# Nanobody variants against a Streptomyces oxidoreductase

The target is a PPOX class F420-dependent oxidoreductase from an unclassified Streptomyces.

Target sequence, possibly one domain of the protein: MAAGRRHRRARTVFLGGGPFDRRNFATVATLNRDGGPQTSVVWIAREGDTVLFSTTAGRQKARNLARDPRVSLTVFDTANPYRSVDIRGTVELLDDPERSLPRTLSQKYLGEDPPAEPEEVLRLIVRVTPRKVTGFSV

Starting nanobody, numbered sequentially rather than by an antibody scheme: QVQLVESGGGLVQPGGSLRLSCVASGFTLGDYIMNWFRQAPGKEREFVAGVRPGKNTTYYADSVKGRFTVSRDDAKNTVYLQMNSLKPEDTGVYYCKRLDLKTLETLWGQGTQVTVSS

The two are predicted to dock like this:
């Protein structure tokens, strides 16, 4: 019976128990000024129906997203690498003046607080709103 | 000339109130995040409060939540920080900061001194 899987395909896999809730690494793709892709690996946290990651303003991904909010993410489950979720979405940038998200992510992935950063480092929260979610599962 | 000018600081007794103003010149507050930071002697600047553009969502450091209120008046191009129930640990220089989310650039004001002492 597949009735419980139609909502689970997009929302349940995304909302709970999936690759985004565990200590998996996400590959994020952003668009350079020339339209070329830029990828990088990030730690992620889920916030309701959104995905969060942290970056600094000096990183290429931050400059890309400030100009063009389109983003693509993929994450696979390291416990079962044939289980993955891909997201195409849009970004909202938020400041993080108390650096709360790096602390949350460092606790999730390493079990400890992150190193202190210089005052001039501008930390940003990248909030991804999914527009299209696709999954792969065996 | 693009600048932020803070005012309204001063000496106040514990439990007192002050209202700080941050007047923007050379730009309109419109699409910018506006923050208040403070710096005590010998310490780094710390976040106090902020207001986001659009819906004017406000957010606060835990140490000031419930005591301080940030607001903006677009007609006067001014951001305010209402500080109530002041404590000696609120002593410091208070700075207004603009964050442009399109350029990722910041602009700081000159600061205004707040001293809470009995």
């Amino acid at each position: 019976m597949a009735a419980g899987r139609r909502h689970r395909r997009a929302r349940t896999v995304f909302l709970g128990g999936g690759p985004f809730d565990r200590r998996n690494f996400a590959t994020v793709a952003t668009l350079n000024r020339d339209g070329g892709p830029q990828t990088s690996v990030v730690w992620i946290a889920r916030e309701g129906d959104t995905v969060l990651f942290s970056t600094t303003a000096g990183r290429q991904k931050a400059r890309n997203l400030a100009r063009d909010p389109r983003v693509s993410l993929t994450v696979f489950d390291t416990a079962n690498p044939y289980r993955s979720v891909d997201i195409r979405g849009t970004v909202e940038l938020l400041d993080d003046p108390e650096r709360s998200l790096p602390r949350t992510l460092s606790q999730k992935y390493l079990g400890e607080d992150p190193p202190a950063e210089p005052e001039e480092v501008l930390r940003l929260i990248v909030r991804v709103t999914p527009r299209k979610v696709t999954g792969f599962s065996v | 000339q693009v600048q932020l000018v803070e005012s309204g600081g001063g000496l106040v007794q514990p439990g007192g109130s002050l209202r700080l103003s941050c007047v923007a010149s050379g730009f309109t507050l419109g699409d910018y995040i506006m923050n208040w930071f403070r710096q005590a002697p010998g310490k780094e600047r710390e976040f106090v409060a902020g207001v986001r553009p659009g819906k004017n969502t406000t957010y606060y450091a835990d140490s000031v939540k419930g005591r301080f209120t940030v607001s903006r008046d677009d007609a006067k191009n001014t951001v305010y920080l209402q500080m109530n129930s002041l404590k000696p640990e609120d002593t410091g220089v208070y700075y207004c900061k603009r964050l442009d989310l399109k350029t990722l650039e910041t602009l700081w004001g000159q600061g205004t001194q707040v001293t809470v002492s009995s």

All structures here are models, and every statement about binding comes from a prediction, not a measurement.

## Position 99 and the CDR1 and CDR2 loops

The first variant carries L29V/G54K/L99I, and predicted affinity falls sharply. Nanobody positions 29 and 54 make no lasting contact before or after the swaps. In CDR3, L99 lies against the target's D95 and L122, whereas I99 keeps only L122. The nanobody also settles differently: its I33 moves from target D95 to L122, and its framework R45 loses a salt bridge to target E119. The starting sequence remains the working design.

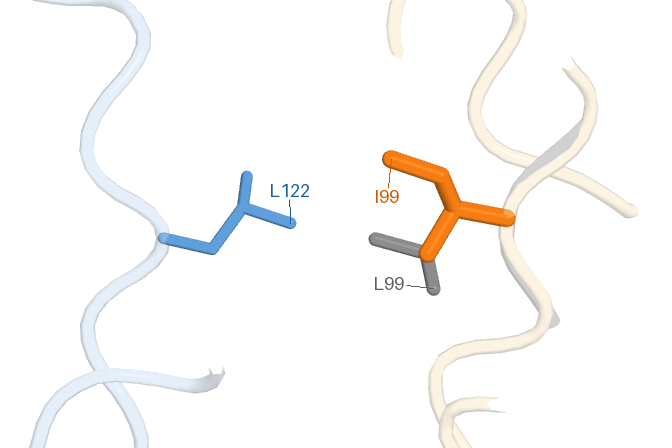
L99I near target L122, with the old binder laid onto the new pose, the old side chain in gray, the new one in orange and target residues in blue. In every panel, a dashed line is a polar contact in that particular model; the text goes by what most predictions agree on, which may be fewer bonds.

G54K/L99I is predicted to weaken binding greatly. I99 only grazes target L122, and the nanobody again slides and gives up the R45 salt bridge. L29V is therefore not needed for the loss, but the other two swaps remain entangled, and neither is kept.

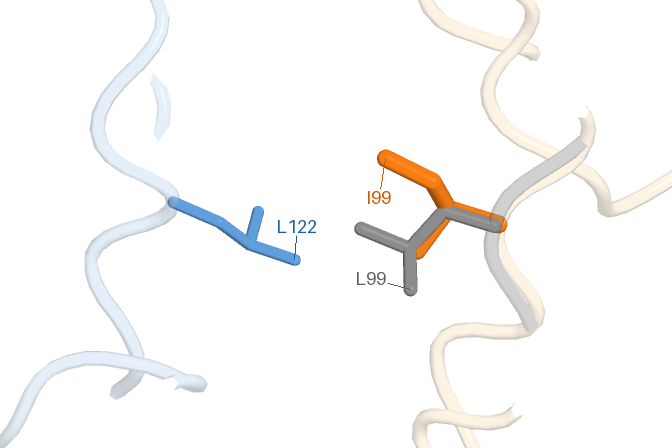
L99I and target L122, with the old binder laid onto the new pose.

With L29V/G30S, predicted affinity rises. Neither CDR1 position holds a contact with the target, before or after. The only gain is elsewhere, where framework E44 comes up against target E119, and a meeting of like charges does not explain the improvement. This variant becomes the working design.

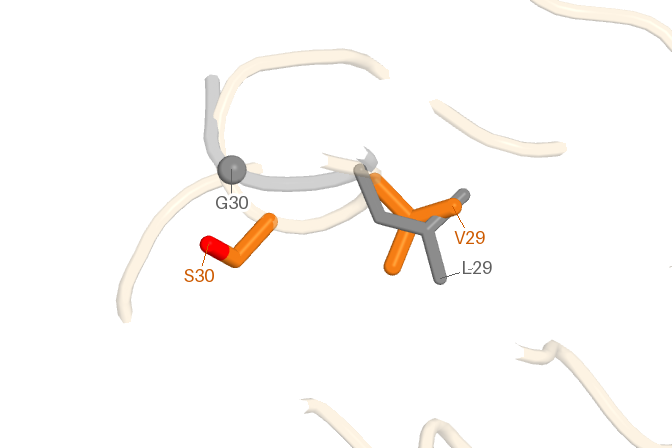
L29V/G30S, with no target residue close enough to be drawn.

## Around the target's L93 to P97

I33V/Y59F/L104I brings a large drop in predicted affinity. In the working design, Y59 of CDR2 hydrogen-bonds to target D95 and rests against D95 and P97. Phenylalanine lacks the hydroxyl for that bond, and the ring ends up by the target's E119, E120 and L122. V33 also leaves D95 for L122, while I104 in CDR3 picks up target R63 but loses A62 and L124. Losing the hold on D95 may let the nanobody slip, though no single swap can be blamed.

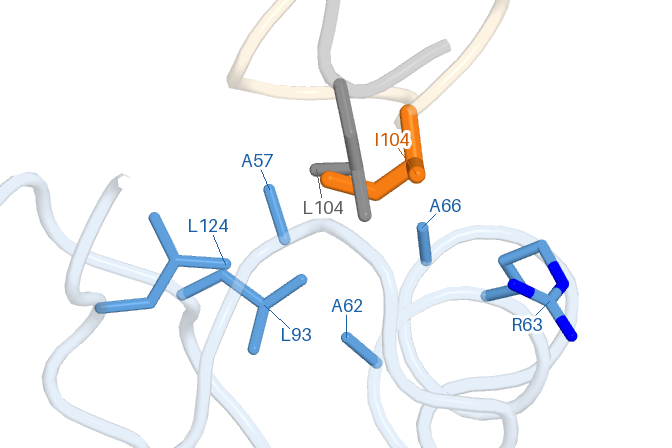
L104I among target A57, A62, R63, A66, L93 and L124.

Y59F/L99I/L101F is predicted to weaken binding severely. F59 again abandons target D95, and I99 retains only a faint touch on L122. In CDR3, L101 normally meets target L93, leucine against leucine, but the larger F101 sits by L94 and D95 as the nanobody shifts. A nonpolar ring seems a poor substitute for a hydrogen-bond donor beside that acidic side chain.

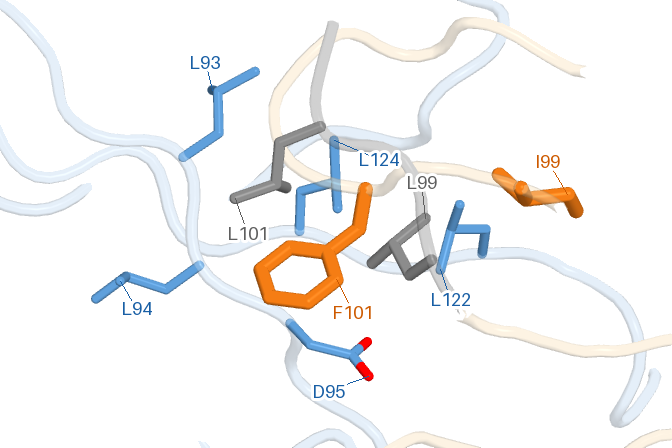
L101F and L99I with target L93, L94, D95, L122 and L124.

Predicted affinity falls steeply with L101Y/T106F. Like the phenylalanine before it, Y101 trades target L93 for L94 and D95. T106 brushes target L122, but F106 finds no stable partner, and the nanobody adopts a different binding arrangement. The repeated departure from L93 suggests that an aromatic ring fits poorly at 101. The working design still carries only L29V/G30S.

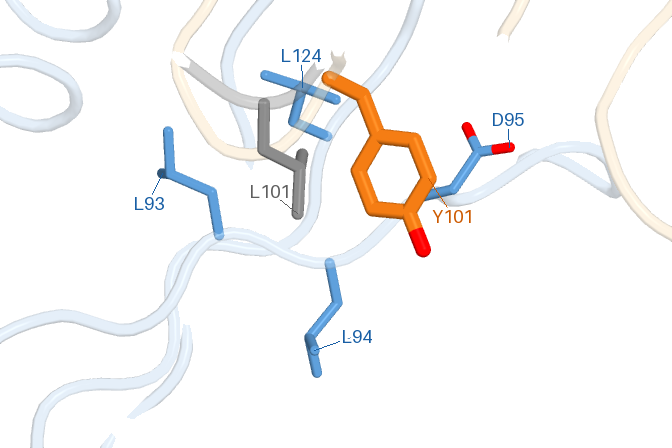
L101Y beside target L93, L94, D95 and L124.

## CDR3 and the target's hydrophobic surface

The variant V29L/G54K/K102Y is predicted to bind far more weakly. Positions 29 and 54 have no regular target partners in the working design, and K102 in CDR3 only skims A66 on a target helix. The variant cannot be placed reliably on the target, so there are no new contacts to interpret, and the sparse old ones do not explain the loss.

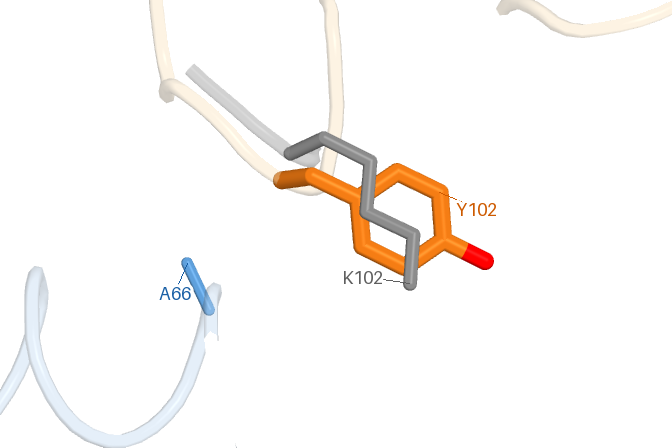
K102Y near target A66, with the variant laid onto the earlier design's pose.

G54K/L99I, now on the V29/S30 background, lowers predicted affinity by a wide margin. I99 keeps target L122 and loses D95, I33 moves over to L122, and R45 parts from target E119. The CDR1 swaps do not protect against this rearrangement, and it is still unclear whether one member of the pair or both cause it.

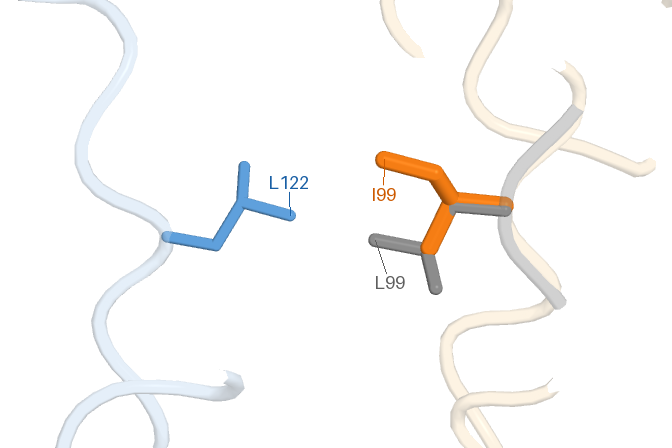
L99I next to target L122, with the old binder laid onto the new pose.

For L99I/L104W, predicted affinity falls a long way. The nanobody's L104 nestles among the target's A57, A62, A66 and L124, a nonpolar patch where loop, helix and strand meet. Tryptophan is also hydrophobic but much bulkier, and may not fit. That remains an inference, since position 99 changes too and the model finds no dependable placement.

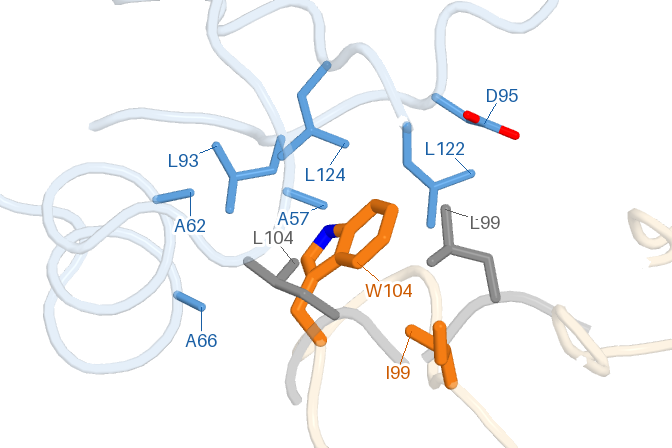
L104W and L99I with target A57, A62, A66, L93, D95, L122 and L124.

R52Y/L99R is predicted to weaken binding drastically. R52 in CDR2 lies along target L94, and L99 spans target D95 and L122. The swaps remove a positive charge near an acidic stretch of the target and introduce one beside a target leucine. Either could be costly, but the modelled complex is too uncertain to say.

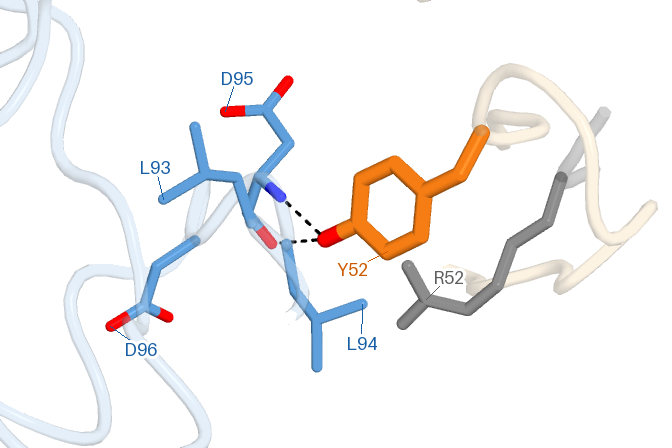
R52Y by target L93, L94, D95 and D96.

L101W/K102V produces a steep fall in predicted affinity. The swaps replace the leucine that meets target L93 and the lysine at the edge of A66, and no credible binding arrangement emerges. Every aromatic residue tried at 101 has now appeared in a much poorer variant, which points to a size limit, although each came with other swaps.

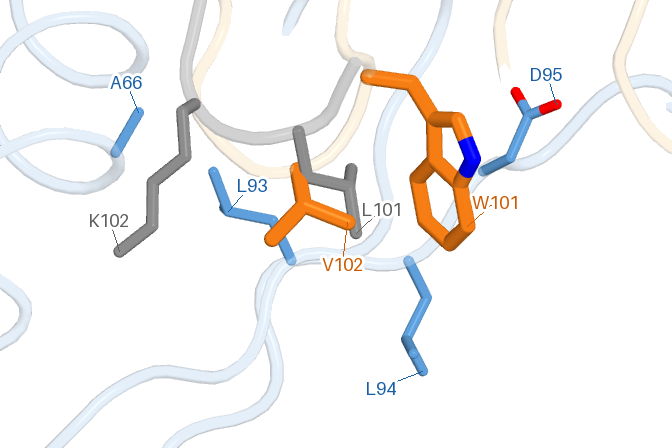
L101W/K102V with target A66, L93, L94 and D95.

With L99F/L104A, predicted binding is much weaker. Phenylalanine adds bulk where L99 meets target D95 and L122, while alanine is probably too short to fill the patch that L104 occupies. Crowding at one site and a gap at the other are both plausible, but the variant's position on the target is unresolved.

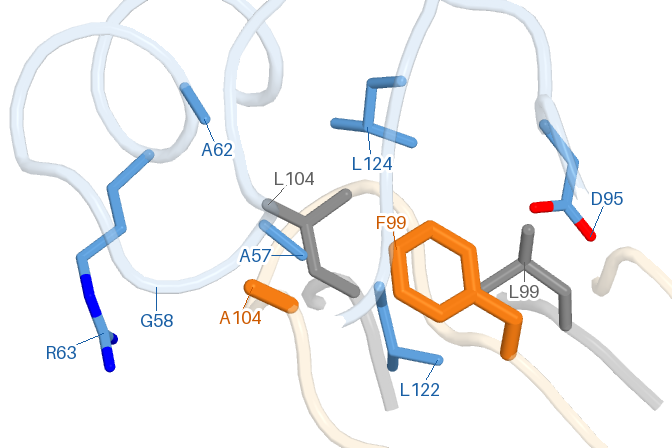
L104A and L99F with target A57, G58, A62, R63, D95, L122 and L124.

Y59H/L104Y is predicted to weaken binding substantially. Histidine is shorter than tyrosine and may not reach target D95, and tyrosine at 104 brings a large, partly polar ring to the nonpolar patch. No trustworthy complex is available to check either idea. The working design stays at L29V/G30S.

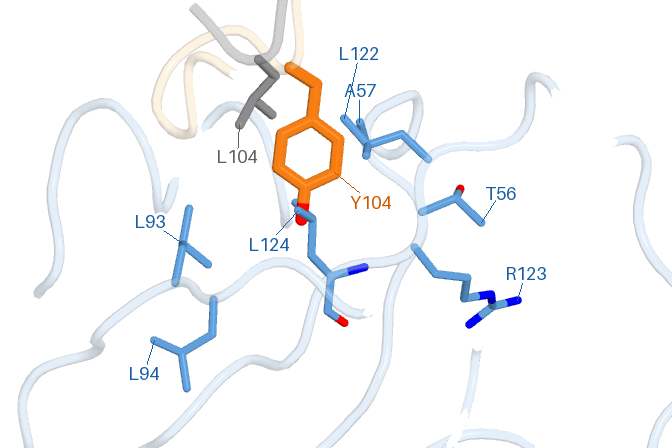
L104Y with target T56, A57, L93, L94, L122, R123 and L124, the variant laid onto the earlier design's pose.

## CDR1 and CDR2 beside the target's D95

S30I/I33T/G54R is predicted to strengthen binding. Positions 30 and 54 still form no lasting contacts, and T33 touches target D95 more lightly than I33 does. Elsewhere, R45 gains a backbone hydrogen bond with target E119, and L104 extends its contacts to target R63. A small polar residue may be a more comfortable neighbor for D95, and the added arginine may suit an acidic surface, but the swaps cannot be credited separately. All three enter the working design.

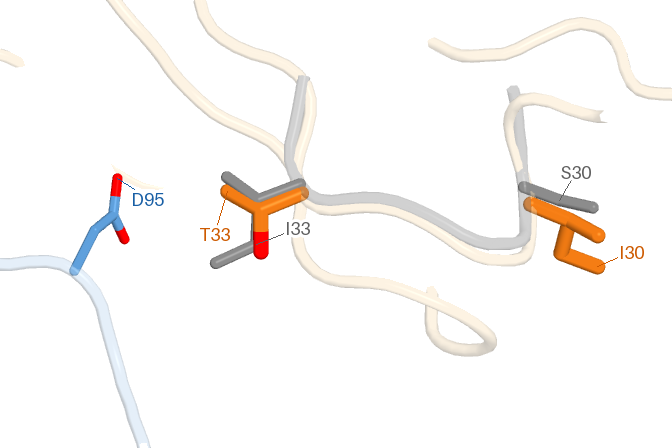
The I33T and S30I swaps, with target D95.

Predicted affinity falls heavily with R52A/L104T. In the working design, R52 lies along target L94 and also forms a salt bridge with D95. Alanine cannot make that bridge and only brushes the target's E92, L93 and L94. The smaller, polar T104 leaves the hydrophobic patch for target L122, and Y59 loses its hydrogen bond to D95. Nanobody T57 gains a hydrogen bond to target E92, while nanobody K55 meets E92 but also approaches the like-charged R131. These new contacts apparently cannot make up for the losses, and the variant is dropped.

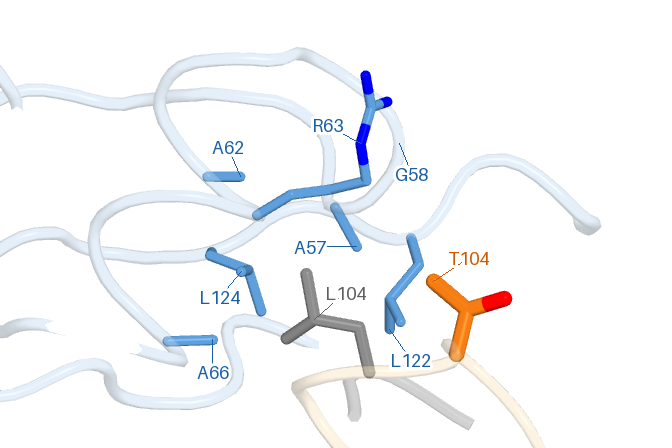
L104T among target A57, G58, A62, R63, A66, L122 and L124.

With Y59R/L99I, predicted affinity rises. R59 gives up the tyrosine's contact with target P97, but turns the hydrogen bond to D95 into a salt bridge. I99 now holds both target D95 and L122, framework F37 regains the contact with P97 it had at the start, and E44 no longer presses against target E119. Until now L99I has appeared only in much poorer variants, so its effect seems to depend on its company. A firmer grip on D95 may keep the nanobody in place, though neither swap is tested alone. Both are kept.

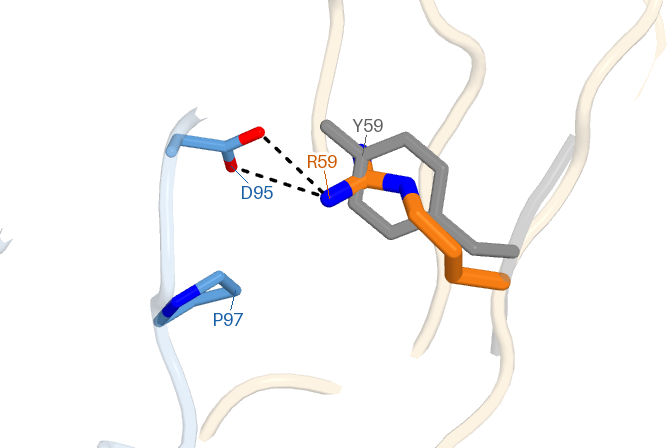
Y59R with target D95 and P97.

## The interface as a whole

This working design is the best of the run. It differs from the start by L29V/G30I/I33T/G54R/Y59R/L99I, has much higher predicted affinity, and is modelled with a confident interface.

Final nanobody: QVQLVESGGGLVQPGGSLRLSCVASGFTVIDYTMNWFRQAPGKEREFVAGVRPRKNTTRYADSVKGRFTVSRDDAKNTVYLQMNSLKPEDTGVYYCKRIDLKTLETLWGQGTQVTVSS

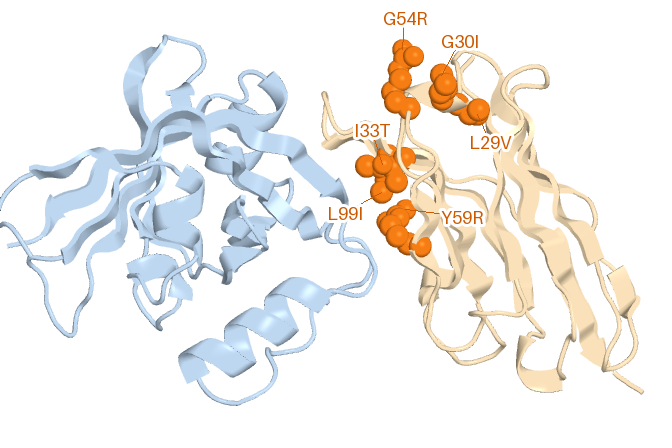
The final complex, with the target in pale blue, the binder in pale orange and side chains that differ from the start as orange spheres.

The predictions favor a binder that surrounds the target's D95 with positive charges and hydrogen-bond donors. Here R52 and R59 form salt bridges to it, and N35 adds a hydrogen bond. Variants that replace R52, or put phenylalanine or histidine at 59, all fare much worse.

In CDR3, the predictions favor medium-sized aliphatic side chains: leucine at 104 for the target's A57, A62, R63, A66 and L124, leucine at 101 for L93, and leucine or, in the right setting, isoleucine at 99 for D95 and L122. The framework contributes aromatic F37 and F47 against target P97, and the positive R45 against target E119, although the like-charged E44 remains close by.

The swaps to avoid appear to be aromatic rings at 99 and 101, arginine at 99, and any tested replacement of L104, even isoleucine. Lysine at 54 appears only in poorer variants, while arginine there is part of an improvement, a difference the contacts do not explain. Because every variant combines swaps, these preferences describe patterns across the predictions rather than isolated effects.